The target is mouse three prime repair exonuclease 2: MSEPPRAETFVFLDLEATGLPNMDPEIAEISLFAVHRSSLENPERDDSGSLVLPRVLDKLTLCMCPERPFTAKASEITGLSSESLMHCGKAGFNGAVVRTLQGFLSRQEGPICLVAHNGFDYDFPLLCTELQRLGAHLPQDTVCLDTLPALRGLDRAHSHGTRAQGRKSYSLASLFHRYFQAEPSAAHSAEGDVHTLLLIFLHRAPELLAWADEQARSWAHIEPMYVPPDGPSLEA

The starting binder is a nanobody of 116 residues: QLQLVESGGGLVQAGGSMRLSCAASGTLRDFLMGWHRQAPGKQRELVAKIFLGITIYDDSVKGRFTISRDNTKNTVYLQMNSLKVEDTAVYYCAAERAVYDDDDYWGQGTQVTVSS

In silico complex, binder last:
């Protein structure tokens, strides 16, 4: 297994969707923050010494109306519904969304590392599913990093024992509270969760950059969460 | 299945130096690598471990022992300086996955004997 390419841009992402993986969910909101490696190597701070987001920061946040219904729980948590999305005239994850995502990524210095929390189990497979349904691709040298196993593994590496830590929570909210002694703002929106994730990343940036350089997975190895509906519309 | 093979052990006089090597049958990329030792009549204990440049040493060996790894050769080293009679033990190489609580992988061990 070859080493992953060294990413120059890190694209932090979060998805809100209609439900859990076993419900074949569809994306309802996506948020992306693109941050150059140099900004992660040199974190910015305010007058009190608190970490702040980099001044050079591209953002993209889109809502879209899924065809599958939201579970009651997903709608409650996200504050999104098919009714509200349709009322605002939002179409689904379609060609326009793909072109917008591709345009956003194409202006970033590559290679790109996508970063998501619990991303190997949720965000990356789901995005892969939606892209595959439309025959769309990301740049060939794209890699991805899941901050949940990365932070757990880094904490294990600092432990003096021969076994991993016990039952610490590595949820986004738990990590934010542990690192900043505060509650994250704007929870349960894609953009709010990306903001929180980026702050967490900045807190551990040297170690997470080293993790990315050795451990990031190729996007090409991400499998879709489920087989997208792909009727036999083309006769041989 | 990862296989680990230690080498470099033997007899050395107190104050001397020795380097142990641990060759792996596959990539070490995902693994916390470590050296453990077991002296006669004692329990096996951690000596040093390494992952992504993060190193941990037992207090009894700090400043004298250095763990390092070469991912291109799938090999982990333990440089042992200023050896003491108390360092006499069988030294084992171990690999533990960084993320998951899978079973650990162990080598067969190599004897280090420090004579006075």
């Amino acid at each position: 297994m070859s080493e992953p390419p060294r990413a120059e841009t890190f694209v932090f992402l979060d998805l809100e969707a209609t439900g859990l993986p076993n419900m074949d969910p569809e994306i309802a909101e996506i948020s992306l923050f693109a941050v150059h490696r140099s900004s992660l190597e040199n974190p910015e701070r305010d007058d009190s010494g608190s970490l702040v987001l980099p001044r050079v920061l591209d953002k993209l946040t889109l809502c879209m109306c899924p065809e599958r219904p939201f579970t009651a729980k997903a709608s409650e948590i996200t504050g999104l519904s098919s009714e509200s999305l349709m009322h605002c005239g939002k179409a689904g994850f379609n060609g326009a969304v793909v072109r917008t995502l591709q345009g956003f990524l194409s202006r970033q210095e590559g290679p790109i590392c996508l970063v998501a929390h619990n991303g190997f189990d949720y965000d990356f497979p789901l995005l892969c599913t939606e892209l595959q349904r439309l025959g769309a691709h990301l740049p060939q040298d794209t890699v991805c990093l899941d901050t949940l196993p990365a932070l757990r593994g880094l904490d294990r590496a600092h432990s003096h024992g021969t076994r991993a830590q016990g039952r610490k929570s590595y949820s986004l909210a738990s990590l934010f509270h542990r690192y900043f002694q505060a509650e994250p703002s704007a929870a349960h929106s894609a953009e709010g969760d990306v903001h929180t994730l980026l702050l967490i990343f900045l807190h551990r940036a040297p170690e997470l950059l080293a993790w990315a350089d050795e451990q990031a997975r190729s996007w090409a190895h991400i499998e879709p969460m489920y087989v997208p509906p792909d009727g036999p519309s083309l006769e041989a | 299945q990862l296989q680990l093979v230690e080498s470099g052990g033997g007899l050395v006089q107190a104050g001397g130096s020795m380097r142990l090597s641990c060759a792996a049958s596959g990539t070490l990329r995902d693994f916390l690598m470590g050296w453990h030792r077991q002296a006669p009549g004692k329990q096996r204990e951690l000596v040093a471990k390494i992952f992504l440049g993060i190193t941990i040493y037992d207090d009894s060996v700090k400043g004298r022992f250095t763990i390092s790894r070469d991912n291109t050769k799938n090999t982990v080293y333990l440089q042992m300086n200023s050896l003491k009679v108390e360092d006499t033990a069988v030294y084992y190489c171990a690999a533990e996955r960084a993320v998951y609580d899978d079973d650990d992988y162990w080598g067969q061990g190599t004897q280090v004997t420090v004579s006075s």

The site spans a helix carrying target Arg156, Ala157 and His158, the loop after it, and a helical stretch from Pro206 to Gln215. Numbering is sequential along each chain and follows no antibody scheme. All structures and outcomes here are computed predictions, not measurements. Each trial makes swaps in the reference, meaning the best binder so far.

What happens when Arg29→Lys, Leu32→Ile and Asp104→Pro are made together? In the binder's CDR1, Arg29 hydrogen-bonds to target Glu214 and Gln215, and Leu32 rests against Arg156 and Ala157. In CDR3, Asp104 grazes target Arg163.

The trio comes out ahead in the prediction and becomes the reference. Lys29 keeps the hydrogen bonds and adds packing against the same partners, Ile32 sits much as leucine does, and Pro104 has no stable contact. A closer CDR1 fit may help, but no single swap can be credited.

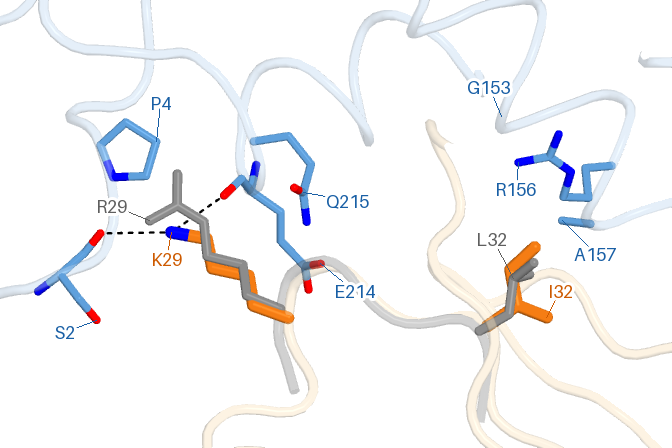
Arg29→Lys and Leu32→Ile near target Arg156, Ala157, Glu214 and Gln215, with old side chains gray, new ones orange and target residues blue. These views use one predicted model apiece and draw its polar contacts as dashes; only those that persist from model to model count as bonds in the text.

How does Ala98→Val fare in CDR3, where the alanine makes a backbone hydrogen bond to target Arg156?

It ranks higher and is carried forward. Valine keeps the bond and reaches target Gly153 and Trp211, so its extra methyl groups plausibly cover more nonpolar surface in this version of the binder.

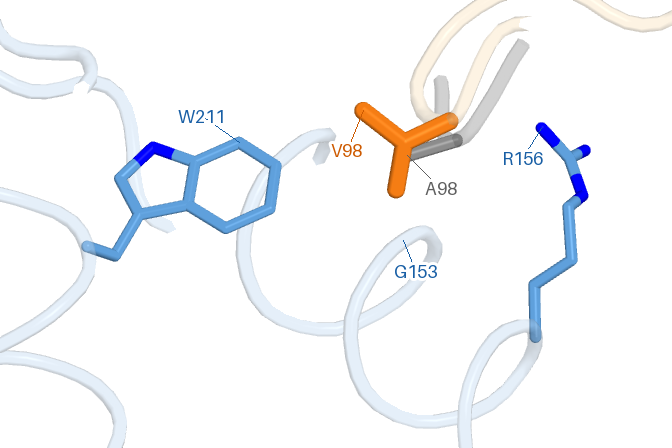
Ala98→Val beside target Gly153, Arg156 and Trp211.

What does Tyr57→Leu do in CDR2, where the tyrosine only brushes target His160?

The prediction is essentially unchanged, and the reference keeps Tyr57. Leucine touches His160 just as lightly, which suggests that neither side chain contributes much.

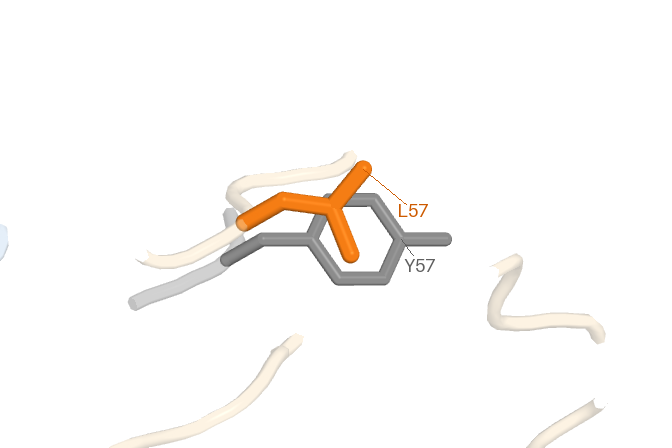
Tyr57→Leu, with no target residue near enough to be drawn.

Gly53, also in CDR2, has no lasting contact with the target. What follows from Gly53→Ile?

This swap is expected to enhance affinity, and it joins the reference. Ile53 lies against target Pro206, Glu207 and Ala210, while binder Phe51 gains contact with target Leu154, and binder Ile54 with Glu207. The branched hydrocarbon probably fills space along the helix that glycine leaves empty.

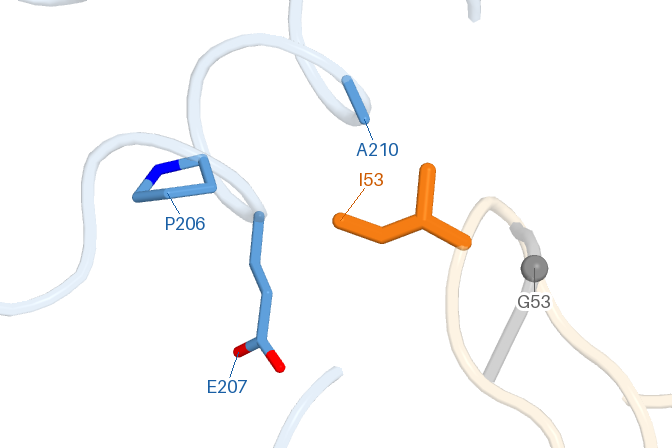
Gly53→Ile with target Pro206, Glu207 and Ala210.

The ring of binder Phe51 now meets target Leu154, Ala157 and Trp211. How does Phe51→Met compare?

It falls far behind in the prediction, so phenylalanine stays. Methionine touches Ala157 and Trp211 but misses Leu154, and binder Ile53 loses target Ala210. A flexible chain seems to fill this hydrophobic patch less well than a broad, rigid ring.

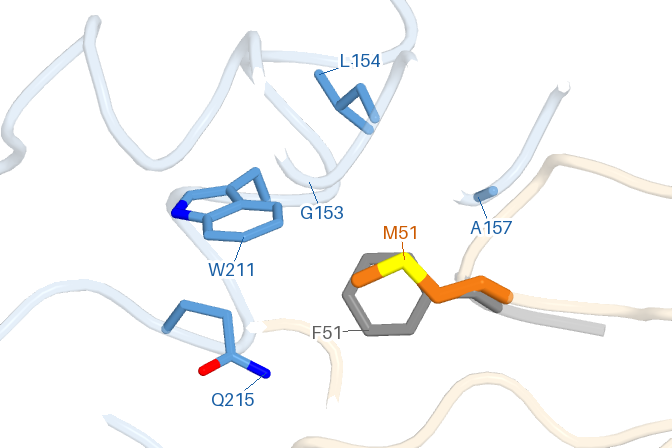
Phe51→Met among target Leu154, Ala157 and Trp211.

What about Tyr100→Lys in CDR3, where the tyrosine has only a glancing contact with target Arg156?

The two designs rank about level, and the reference is unchanged. Lys100 makes a backbone hydrogen bond to Arg156, while binder residues 29, 51 and 53 lose some packing. The gains and losses may cancel.

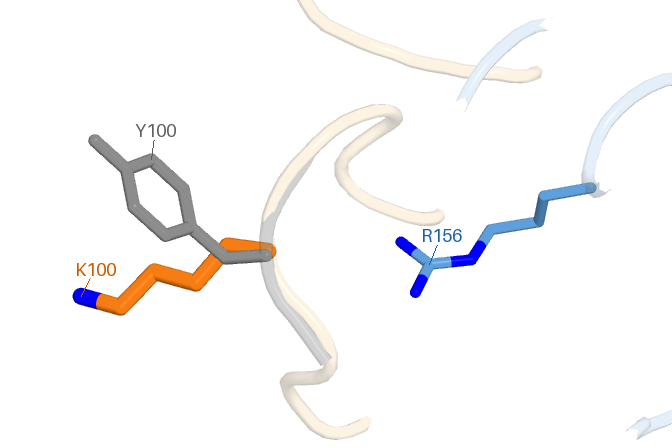
Tyr100→Lys next to target Arg156.

Binder Val98 touches target Gly153 and Trp211 and bonds through its backbone to Arg156. What comes of reversing the earlier swap with Val98→Ala?

Predicted binding hardly moves, so the reference retains valine. Alanine keeps only the Trp211 contact. Valine's earlier advantage thus appears to depend on context, perhaps mattering less once Ile53 supplies packing of its own.

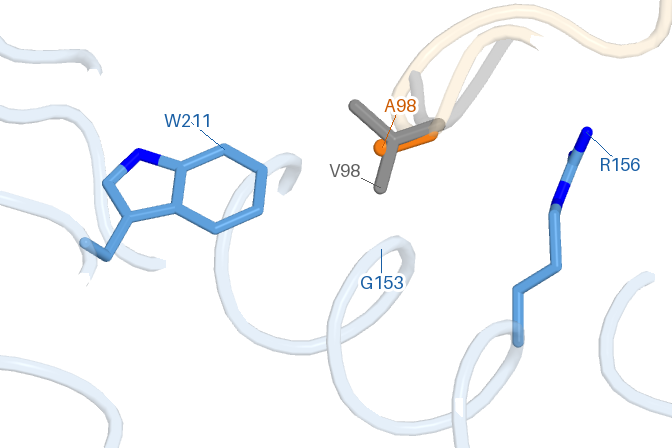
Val98→Ala beside target Gly153, Arg156 and Trp211.

How do Phe51→Tyr, Tyr57→Thr and Glu96→Asp work together? Binder Phe51 occupies its hydrophobic patch, Tyr57 skims target His160, and Glu96 in CDR3 lies along target Arg156, forming salt bridges with it and Arg163.

By the model, this variant is less likely to bind, and it is set aside. Tyr51 keeps the ring contacts and adds a hydrogen bond to target Gln215, Thr57 has no stable contact, and Asp96 keeps the salt bridges but loses the packing. The shorter acid or a hydroxyl in nonpolar surroundings could be responsible; the trial cannot separate the swaps.

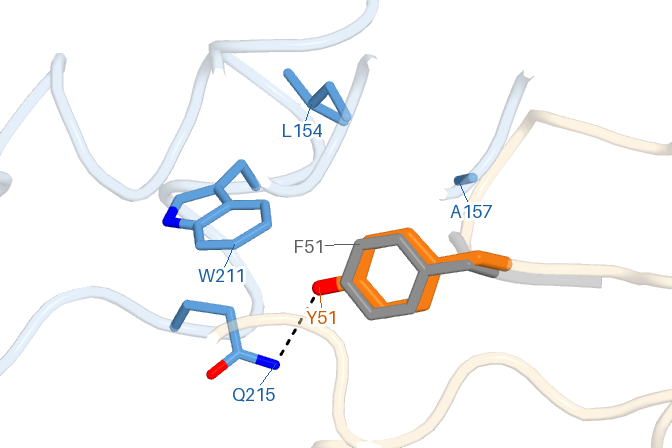
Phe51→Tyr with target Leu154, Ala157, Trp211 and Gln215.

What is the effect of combining Lys29→His, Ile54→Leu and Tyr100→Trp? In the reference, Lys29 hydrogen-bonds to target Ser2, Glu214 and Gln215. Binder Ile54 touches target Leu154, Ala157, His158 and Glu207, and Tyr100 just reaches Arg156.

The combination ranks far lower and is dropped. His29 trades the Ser2 bond for contact with target Met1, Trp100 makes a backbone bond to Arg156, and Leu54 loses Leu154 and Ala157. Neighboring Ile53 also parts from target Glu207 and Ala210, so loosened CDR2 packing is a plausible cause, though any of the swaps could contribute.

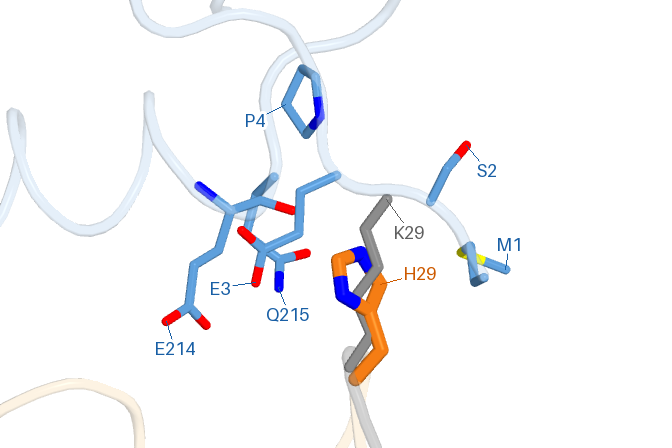
Lys29→His near target Met1, Ser2, Glu214 and Gln215.

What if CDR3 takes Arg97→His, Val98→Ala and Tyr100→Lys at once? Arg97 and Tyr100 make only faint contact with target Arg156, while Val98 bonds to it and touches Gly153 and Trp211.

This design comes out slightly ahead in the prediction and becomes the reference. Each new residue hydrogen-bonds to Arg156 through its backbone, and Ala98 still touches Trp211, although binder Asp101 loses a salt bridge to target Arg163. The swaps at 98 and 100 are each neutral alone, so the small gain may come from His97 or from how the set shapes the loop.

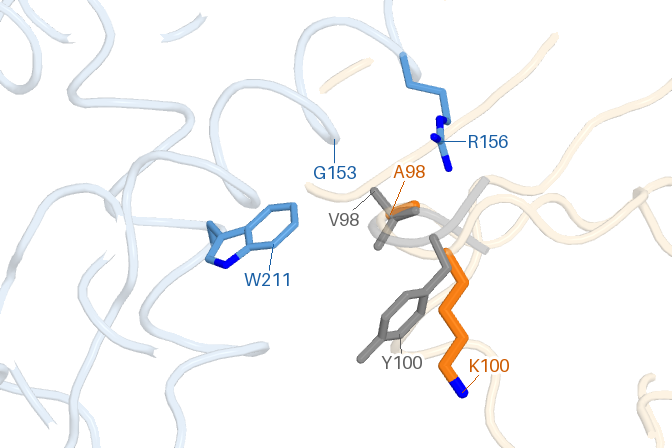
Val98→Ala and Tyr100→Lys with target Gly153, Arg156 and Trp211.

Binder Lys100 now bonds through its backbone to target Arg156. What does Lys100→Tyr do in this setting?

It is expected to reduce affinity, so lysine stays. Tyrosine makes the same bond, leaving the result unexplained by local contacts, though binder Lys29 and Ile56 lose some packing. Since the two residues tie in the earlier trial, the preference probably depends on neighbors 97 and 98.

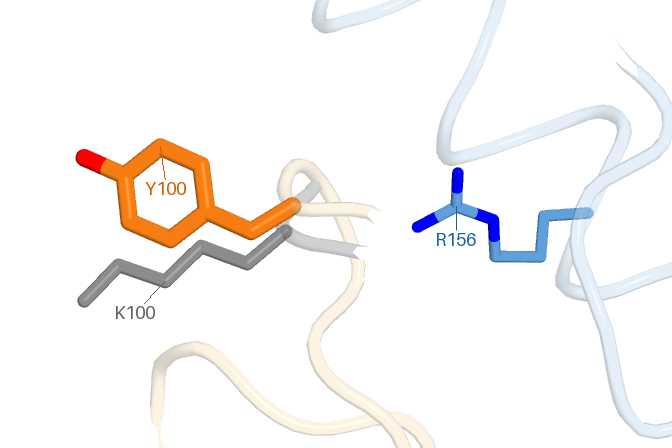
Lys100→Tyr next to target Arg156.

How does the interface respond to Ile53→Tyr, where the isoleucine rests against target Pro206, Glu207 and Ala210?

The model makes binding much less likely, and Ile53 is retained. Tyrosine touches only Ala210, while binder Phe51 loses target Leu154 and binder Ile54 loses Glu207. With glycine also ranking below isoleucine, this spot seems to suit a medium-sized aliphatic group.

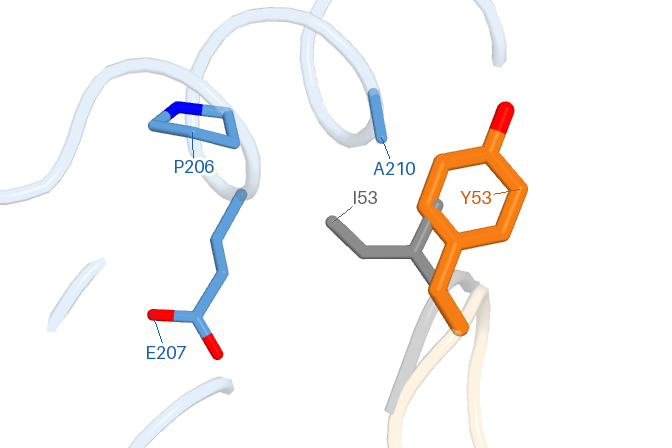
Ile53→Tyr with target Pro206, Glu207 and Ala210.

Next door, binder Ile54 contacts target Ala157, His158 and Glu207. Where does Ile54→Ser land?

It ranks lower, leaving the reference as it is. Serine hydrogen-bonds to Glu207 but gives up the packing. That bond, which must compete with water, probably cannot repay the lost nonpolar contact.

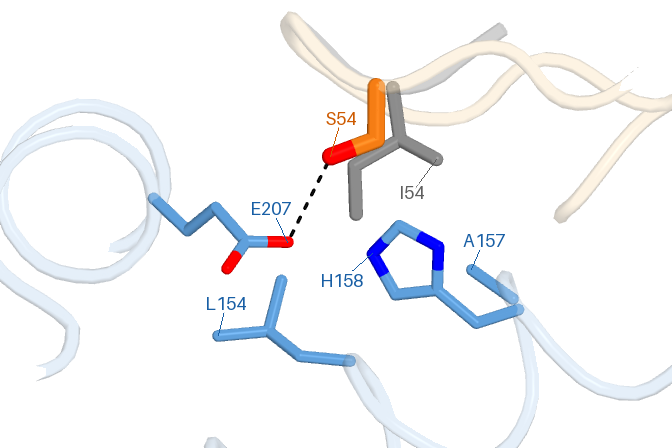
Ile54→Ser among target Leu154, Ala157, His158 and Glu207.

What results from Lys29→Ser, Ile32→Leu and Leu52→Trp together? Binder Lys29 engages target Gln215, Ile32 meets Arg156 and Ala157, and Leu52 in CDR2 nestles against target Ala210, Trp211 and Glu214.

The variant comes out far behind in the prediction and is not kept. The model cannot place it reliably on the target, so there are no new contacts to read. Leu32 is tolerated in the starting binder, which casts more suspicion on the bulky tryptophan or the short serine, but neither is tested alone.

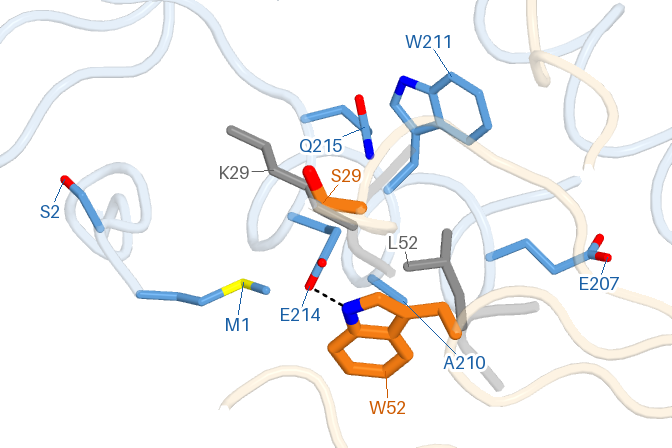
Leu52→Trp and Lys29→Ser with target Ala210, Trp211, Glu214 and Gln215.

The best design overall carries Arg29→Lys, Leu32→Ile, Gly53→Ile, Arg97→His, Tyr100→Lys and Asp104→Pro, with position 98 back at alanine. It ranks far higher than the starting binder, and its interface is predicted with confidence.

Its sequence is: QLQLVESGGGLVQAGGSMRLSCAASGTLKDFIMGWHRQAPGKQRELVAKIFLIITIYDDSVKGRFTISRDNTKNTVYLQMNSLKVEDTAVYYCAAEHAVKDDDPYWGQGTQVTVSS

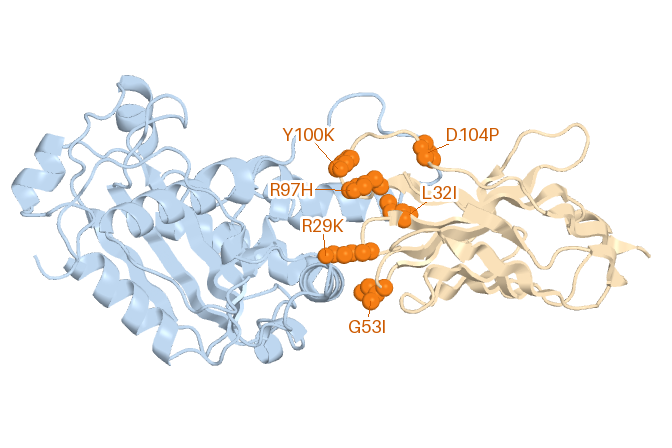
The whole final complex, with the target pale blue, the binder pale orange and side chains that differ from the start as orange spheres.

Against this target, the predictions favor a hydrophobic CDR2 spanning both helices. That means a plain aromatic ring at binder position 51, facing target Leu154, Ala157 and Trp211, and branched aliphatic side chains at 52, 53 and 54. In CDR3, the favored design surrounds target Arg156 with acids at 96 and 101 and backbone hydrogen bonds from 97, 98 and 100. Position 98 accepts alanine or valine, and lysine is preferred to tyrosine at 100 alongside His97 and Ala98. In CDR1, Lys29 and Ile32 contact target Gln215 and the Arg156 helix, though their support comes only from combined swaps.

The predictions argue against methionine at binder position 51, glycine or tyrosine at 53, and serine at 54. More broadly, they favor preserving close nonpolar packing in CDR2 over trading it for a new hydrogen bond.